# Recognition of FtsK by a nanobody

FtsK is a DNA translocase that helps segregate chromosomes during bacterial cell division. The target was an FtsK sequence from Enterobacterales, possibly a single domain, and the site was an arginine-rich surface of helices and adjoining loops.

Target sequence: MKRVAPQPENYDLQDDKLYPDAVQFVQTSGRATISGLQRHFRIGYNRAAHLIEAMERKGVVSAPTHDGTRTVIGEVVQ

Starting nanobody: EVQLVESGGRLVRTGGSLRLSCAASGLTSPDSFDSWFRQAPGKEREVVADIEYASGRTYHADFVKGRFTISRDNAKNTVYLQMNSLKPEDTAVYYCARIEDRGWVEKYHWGQGTQVTVSS

In silico complex, binder last:
């Protein structure tokens, strides 16, 4: 019970219609930040964090470094 | 450098109210957000509410909607969390954070936290 699957049905992707627009914004601006999404889409932290995390799972942005920096993955991932 | 100090956490009964304060020192960027997070024992830290500094626009997590309200007093450089209709599930350490967007990186400044305990 304690370690259930974190996203059993890709719930975040199915629920958030902003995902395609968020991907486009990140890819065109290079701003892979939660606060950047918050400001651009006028959304709260939780929603922006879920969008960024979904992008990480899909290979659109990198995992965060130790200081929280993410990069946009603009080429075919190895 | 930004420093954040939370205060106001204490033991309250179910149904009670409590106001948390987060006093900030240092300069505030117009592009920043101030947020309240909480972390219950054995759980990951989760966002409760946030406020955009420049616009004053606020957002609240669904699990606190209608019960908690984030606000900010610019003259005092202080962010508040008004918590009403408290439930035992709200028991957690509450942290304030300032989040600054620097383009390709964002920077988080965290407070040390204040304990809120809601008894049945």
């Amino acid at each position: 019970m304690k370690r259930v699957a974190p996203q059993p049905e890709n719930y975040d992707l199915q629920d958030d219609k902003l995902y395609p627009d968020a991907v486009q914004f990140v890819q065109t601006s290079g701003r892979a930040t939660i606060s950047g999404l918050q400001r651009h889409f006028r959304i709260g932290y939780n929603r922006a964090a879920h969008l960024i995390e979904a992008m990480e799972r899909k290979g659109v942005v990198s995992a965060p470094t130790h200081d929280g920096t993410r990069t946009v993955i603009g080429e075919v991932v190895q | 450098e930004v420093q954040l100090v939370e205060s106001g956490g204490r033991l309250v009964r179910t149904g009670g109210s409590l106001r948390l304060s987060c006093a900030a020192s240092g300069l505030t960027s117009p592009d920043s957000f101030d947020s309240w997070f909480r972390q219950a024992p054995g759980k990951e830290r989760e966002v409760v509410a946030d406020i955009e500094y420049a616009s004053g626009r606020t957002y609240h997590a669904d699990f606190v909607k209608g019960r908690f309200t984030i606000s900010r007093d610019n003259a005092k450089n202080t962010v508040y969390l008004q918590m009403n209709s408290l439930k035992p599930e709200d028991t957690a350490v509450y942290y304030c954070a300032r989040i600054e967007d620097r383009g390709w990186v964002e920077k988080y400044h965290w407070g040390q936290g204040t304990q809120v305990t809601v008894s049945s």

All structures and binding effects described here were computed, and none was measured. Residues are numbered sequentially along each chain, without an antibody numbering scheme.

The site took in target residues G30 to N46 and a loop from D67 to R70. In the starting model, the nanobody's third complementarity-determining region (CDR3) reached target R31, T33 to G36, R39, Y45 and T69. CDR1 lay near target R39, CDR2 ran along Q38 and R42 to Y45, and the framework also met Y45. Each mutant was made from, and compared with, the best design so far, called the incumbent.

## 1. D101Y

The D101Y mutant was predicted to bind the target less avidly than the incumbent. In CDR3, D101 had formed salt bridges with target R31 and R39 and hydrogen bonds with T33 and the backbone of G36. The mutant could not be placed reliably, but a bulky, neutral ring presumably made a poor substitute for a carboxylate held between arginines.

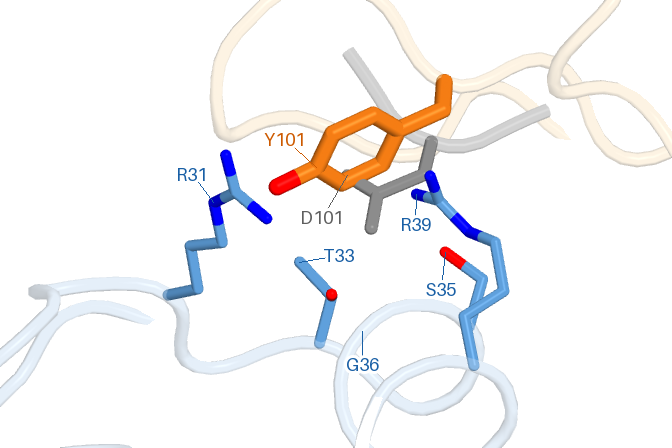
D101Y, with the old side chain in gray, the new one in orange, and target R31, T33, S35, G36 and R39 in blue. The close-ups each come from a single predicted structure, whose polar contacts are dashed; the discussion ignores those that don't recur across predictions.

## 2. I99W

For I99W, the predicted direction of binding was downward. I99 in CDR3 had rested against target Y45, as had nanobody F37, V47 and Y108. No dependable binding geometry emerged with tryptophan, whose indole may have been too large for the space around that tyrosine.

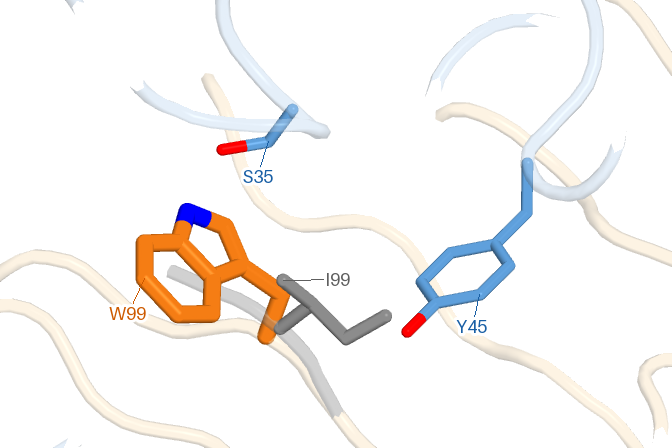
I99W superimposed on the earlier design's pose, with target S35 and Y45.

## 3. D101G/V105Y

Calculations indicated that D101G/V105Y disfavored complex formation with the target. Glycine removed the carboxylate that had paired with target R31 and R39, while tyrosine replaced a CDR3 valine lying against target T69. The mutant's position on the target was uncertain, and the cost could not be divided between the mutations.

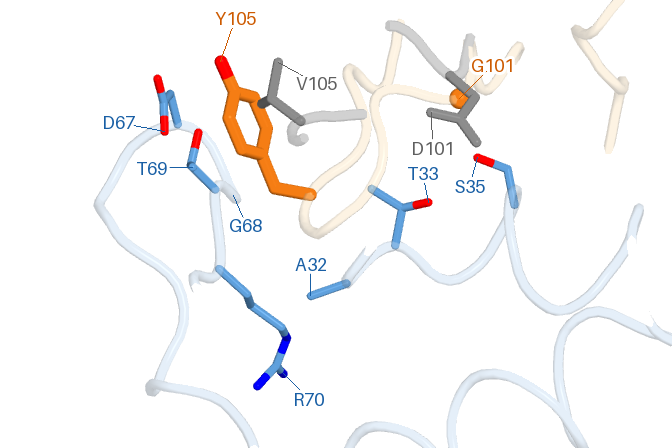
D101G/V105Y superimposed on the earlier design's pose, with target A32, T33, S35 and D67 to R70.

## 4. E52T

With E52T applied, predicted binding was reduced. E52 in CDR2 had only grazed target R39, and the mutant gave no trustworthy complex, so the contacts did not explain the loss. Longer-range attraction between glutamate and this basic surface was one possibility. The starting design remained the incumbent.

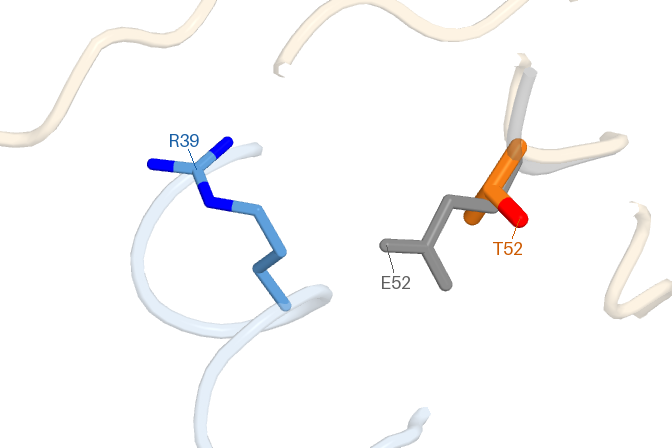
E52T superimposed on the earlier design's pose, with target R39.

## 5. V105R

As far as predicted binding went, V105R was beneficial, and the mutant became the incumbent. Valine had touched target T69, whereas the longer arginine lay against D67 and G68. Its CDR3 neighbor W104 now met target T69 and formed a backbone-to-backbone hydrogen bond with R70. The gain plausibly came from this fuller engagement of the target loop, perhaps helped by a positive charge near the acidic D67, although no salt bridge appeared.

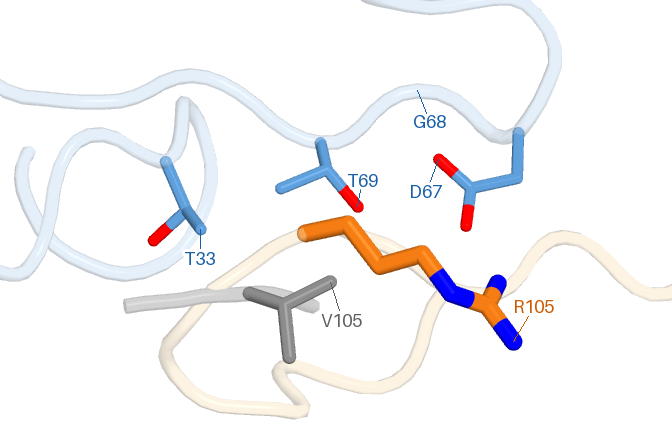
V105R with target T33, D67, G68 and T69.

## 6. W104F/E106D

The W104F/E106D mutant was expected to bind more avidly than the incumbent, and both CDR3 mutations were carried forward. Phenylalanine kept the backbone hydrogen bond with target R70 but gave up the contact with T69. Aspartate, like glutamate before it, sat against target T33 and I34 and bonded to the backbone of I34 and S35. It also added a hydrogen bond to the S35 side chain, while nanobody D101 lost its contact with that serine.

Exposed backbone amides and a serine hydroxyl near the start of a helix are classic partners for a carboxylate. The shorter acid may have fitted them better, though neither mutation was tested alone.

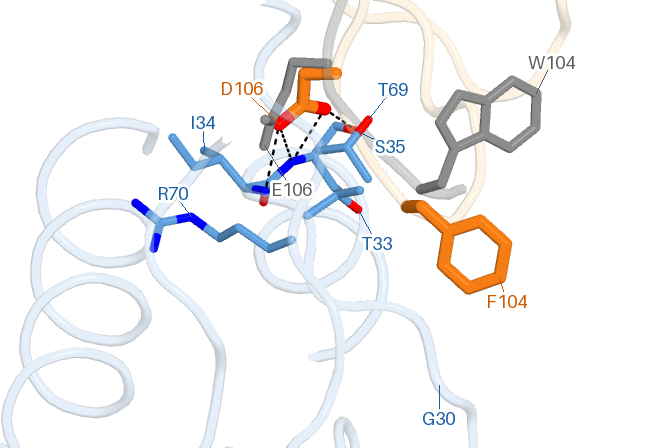
W104F/E106D with target G30, T33, I34, S35, T69 and R70.

## 7. F33E

F33E sent predicted binding steeply downward. In CDR1, F33 had covered target S35 and Q38. Glutamate stayed against Q38 and hydrogen-bonded to S35, while nanobody E52 and D101 gained contacts with target R39 and S35, respectively. These additions apparently could not repay the loss of the aromatic surface, or the cost of drawing a charged group out of water.

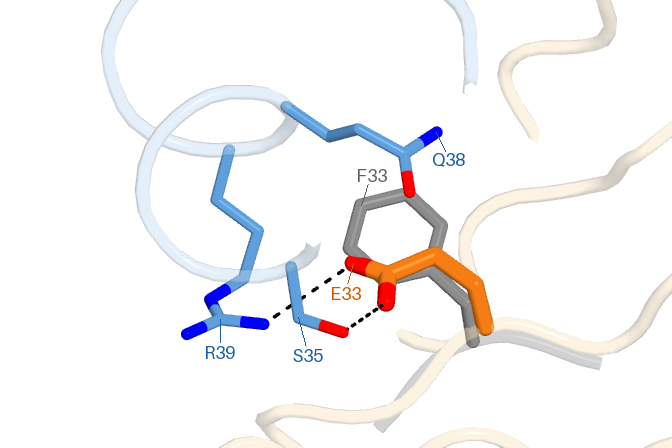
F33E with target S35, Q38 and R39.

## 8. D101W/F104E

Calculations indicated that D101W/F104E strongly disfavored complex formation. Tryptophan leaned on target R31 but made none of the aspartate's salt bridges or hydrogen bonds. E104 lost the backbone bond with target R70 and merely brushed T33, T69 and R70.

The nanobody also shifted: its D31 left target R39 and its R105 left G68, while its E52 formed a salt bridge with R39 and its D106 settled against S35. Loss of the polar network at position 101 was a plausible cause, but could not be separated from the effect of F104E.

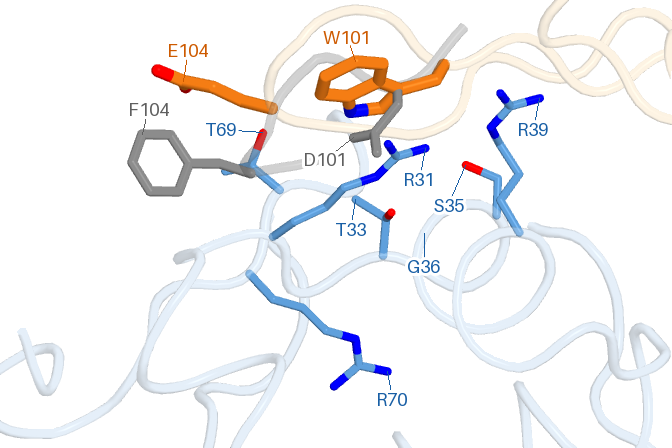
D101W/F104E with target R31, T33, S35, G36, R39, T69 and R70.

## 9. D106Y

With D106Y applied, computed binding was greatly reduced. D106 had hydrogen-bonded to the backbone of target I34 and S35 and to the S35 hydroxyl. No credible arrangement was found for the mutant. A phenol probably could neither fit this spot nor accept hydrogen bonds as aspartate and glutamate had.

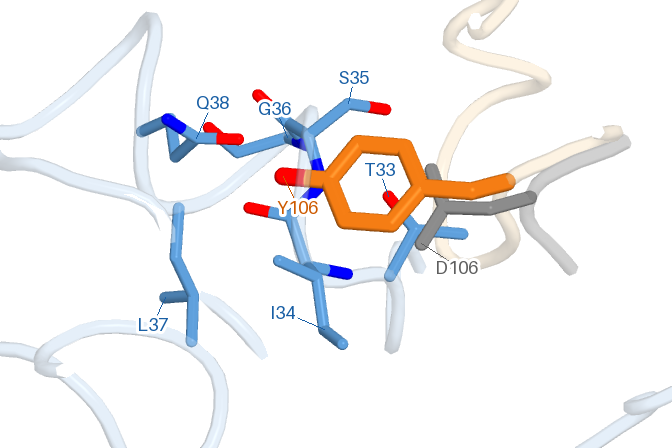
D106Y superimposed on the earlier design's pose, with target T33 to Q38.

## 10. F33Y/Y59W

In terms of predicted binding, F33Y/Y59W was highly detrimental. F33 had lain against target S35 and Q38. Y59 in CDR2 had stretched across target R42, I43 and G44, hydrogen-bonding to the backbone of R42 and I43. The mutant had no well-defined binding mode. An added hydroxyl at position 33, a lost one at 59, or the larger ring could each have been responsible, so keeping both positions aromatic was not enough.

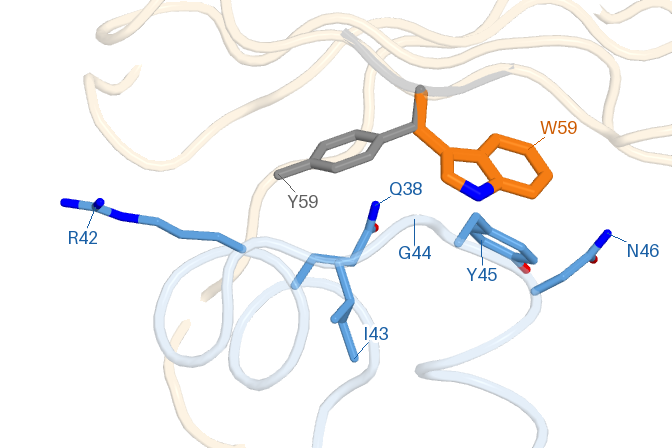
Y59W superimposed on the earlier design's pose, with target Q38 and R42 to N46.

## 11. D50Y/R57Y

The D50Y/R57Y mutant was predicted to bind far less avidly than the incumbent. In CDR2, D50 had hydrogen-bonded to target Q38 and the backbone of Y45, while R57 had touched target R42 despite their like charges. The new contacts could not be established. Any relief of repulsion may have been outweighed by the loss of the D50 bonds or by the bulk of the new rings.

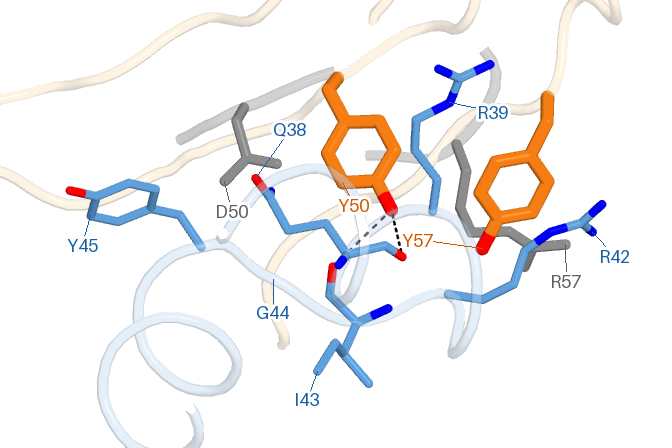
D50Y/R57Y with target Q38, R39 and R42 to Y45.

## 12. D101L

For D101L, the direction of computed binding was sharply downward. Leucine branches much as aspartate does, but cannot form salt bridges with target R31 and R39 or side-chain hydrogen bonds with T33 and G36. The mutant found no convincing position, and the result suggested that shape alone did not satisfy this polar site.

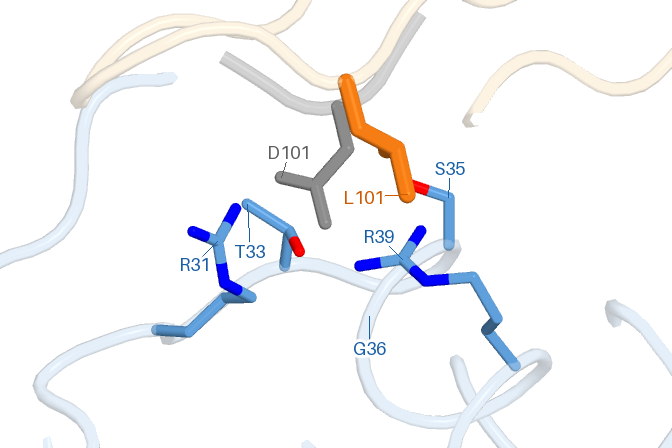
D101L superimposed on the earlier design's pose, with target R31, T33, S35, G36 and R39.

## 13. R102L

Calculations indicated that R102L favored complex formation, and this mutant became the incumbent. R102 in CDR3 had made no persistent contact with the target, and leucine only skimmed target R31. Nearby, nanobody F104 came to rest on target T69. Direct contact at position 102 explained little. Removing a positive charge near the target's arginines, or subtly reseating CDR3, may have mattered more.

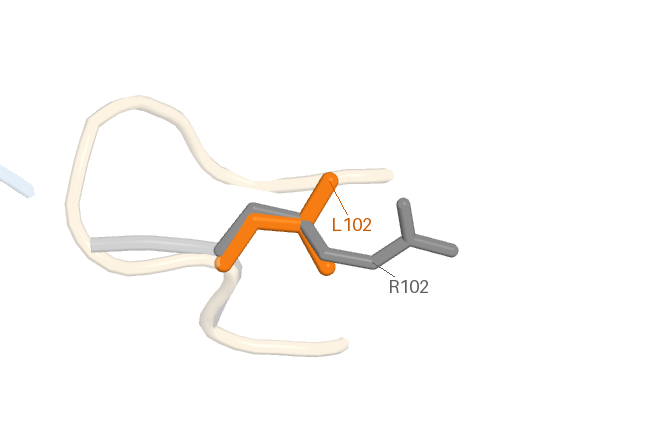
R102L, with no target residue near enough to be drawn.

## 14. D101L

With D101L applied to the incumbent that now carried L102, predicted binding was severely reduced. D101 had retained its salt bridges to target R31 and R39 and its hydrogen bonds to T33 and G36, and once more the leucine mutant could not be positioned with any certainty. Changing the neighboring residue had evidently not made the aspartate dispensable.

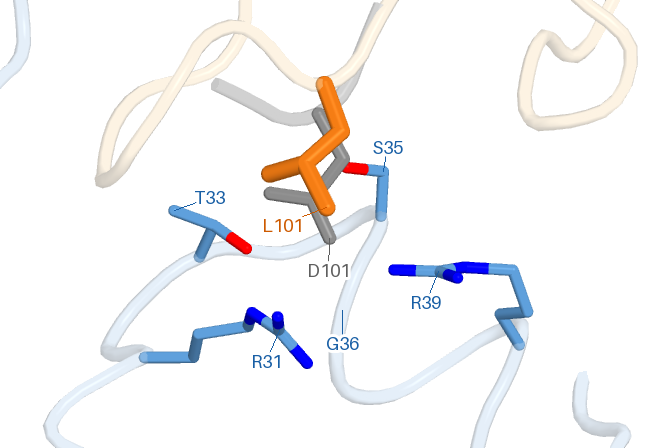
D101L with target R31, T33, S35, G36 and R39.

## 15. D31T

As far as modeled binding went, D31T was about neutral, and the incumbent was kept. D31 in CDR1 had touched target R39 and hydrogen-bonded to it through its own backbone, whereas threonine made no lasting contact. Those interactions seemed to contribute little, perhaps because nanobody D101 already engaged the same arginine.

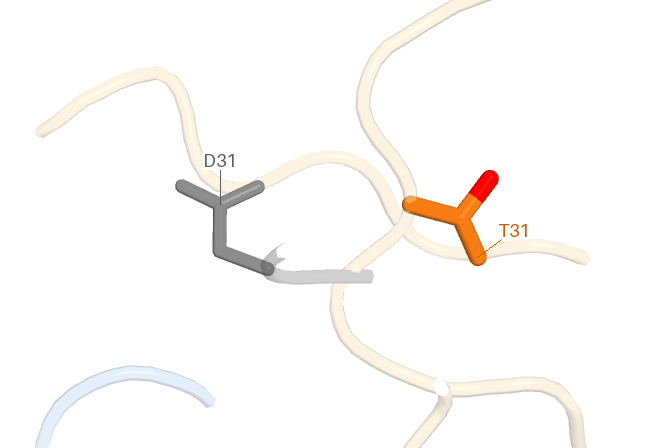
D31T with the old binder superimposed on the new pose and no target residue near enough to be drawn.

## 16. D101Q

The D101Q mutant was expected to bind less avidly than the incumbent and was not retained. Glutamine preserved the hydrogen bonds to target T33 and the G36 backbone and made one to R39, but the salt bridges were gone. Nanobody F104 exchanged target T69 and R70 for G30 and R31, D106 lost its contact with target T33, and D50 gained one with target Y45. An amide thus reproduced much of the hydrogen bonding yet fell short, suggesting that aspartate's charge, and perhaps its shorter reach, mattered.

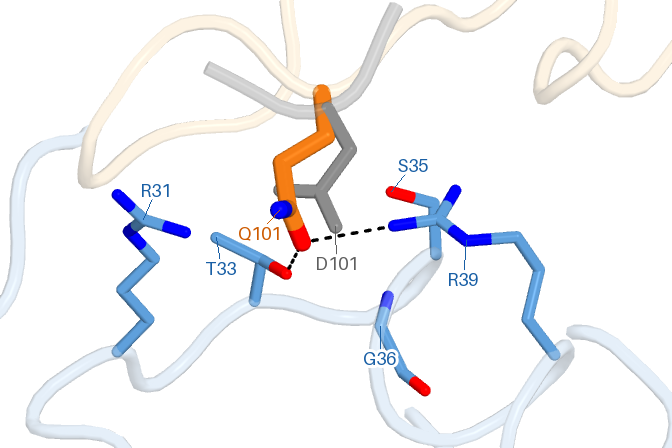
D101Q with target R31, T33, S35, G36 and R39.

## The best design and what the target favored

The best design was mutant 13, which carried R102L/W104F/V105R/E106D relative to the start. It was predicted to bind far better than the starting nanobody, and its interface was modeled with moderate confidence.

Final sequence: EVQLVESGGRLVRTGGSLRLSCAASGLTSPDSFDSWFRQAPGKEREVVADIEYASGRTYHADFVKGRFTISRDNAKNTVYLQMNSLKPEDTAVYYCARIEDLGFRDKYHWGQGTQVTVSS

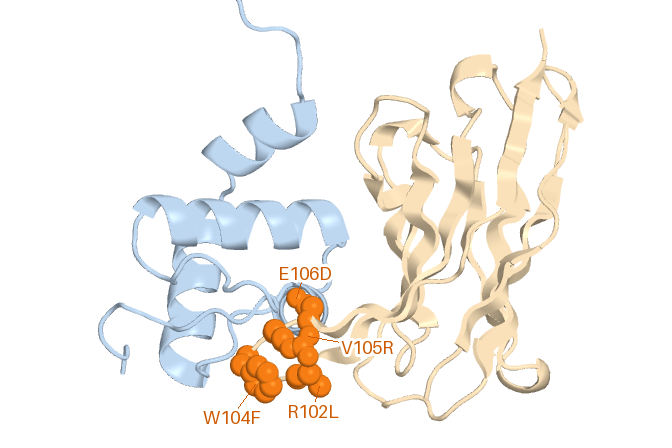
The final complex, with the target in pale blue, the binder in pale orange, and side chains that differ from the start as orange spheres.

Above all, the predictions favored compact acids in CDR3. Aspartate at position 101 bridged target R31 and R39 while bonding to T33 and G36, and every mutant that replaced it fared worse. Aspartate at 106 met the backbone of target I34 and S35, although its advantage over glutamate was seen only together with W104F. Between these acids, the models preferred leucine to arginine at 102 and arginine to valine at 105, beside target D67, with the backbone of F104 bonded to target R70.

Elsewhere, the favored design kept nonpolar and aromatic side chains around target Y45, supplied by F37, V47, I99 and Y108, of which only I99 was varied. It also kept phenylalanine at 33 over target S35 and Q38, and the hydrogen-bonding groups of D50 and Y59, each probed only in a double mutant. Glutamate was preferred to threonine at 52 despite scant contact, whereas position 31 tolerated threonine.

The predictions argued against neutralizing nanobody D101, placing an acid at 33, or introducing large rings at 99, 101 or 106. On this surface, extra bulk or an extra hydrogen bond appeared to count for less than matching each side chain's size and charge to its surroundings.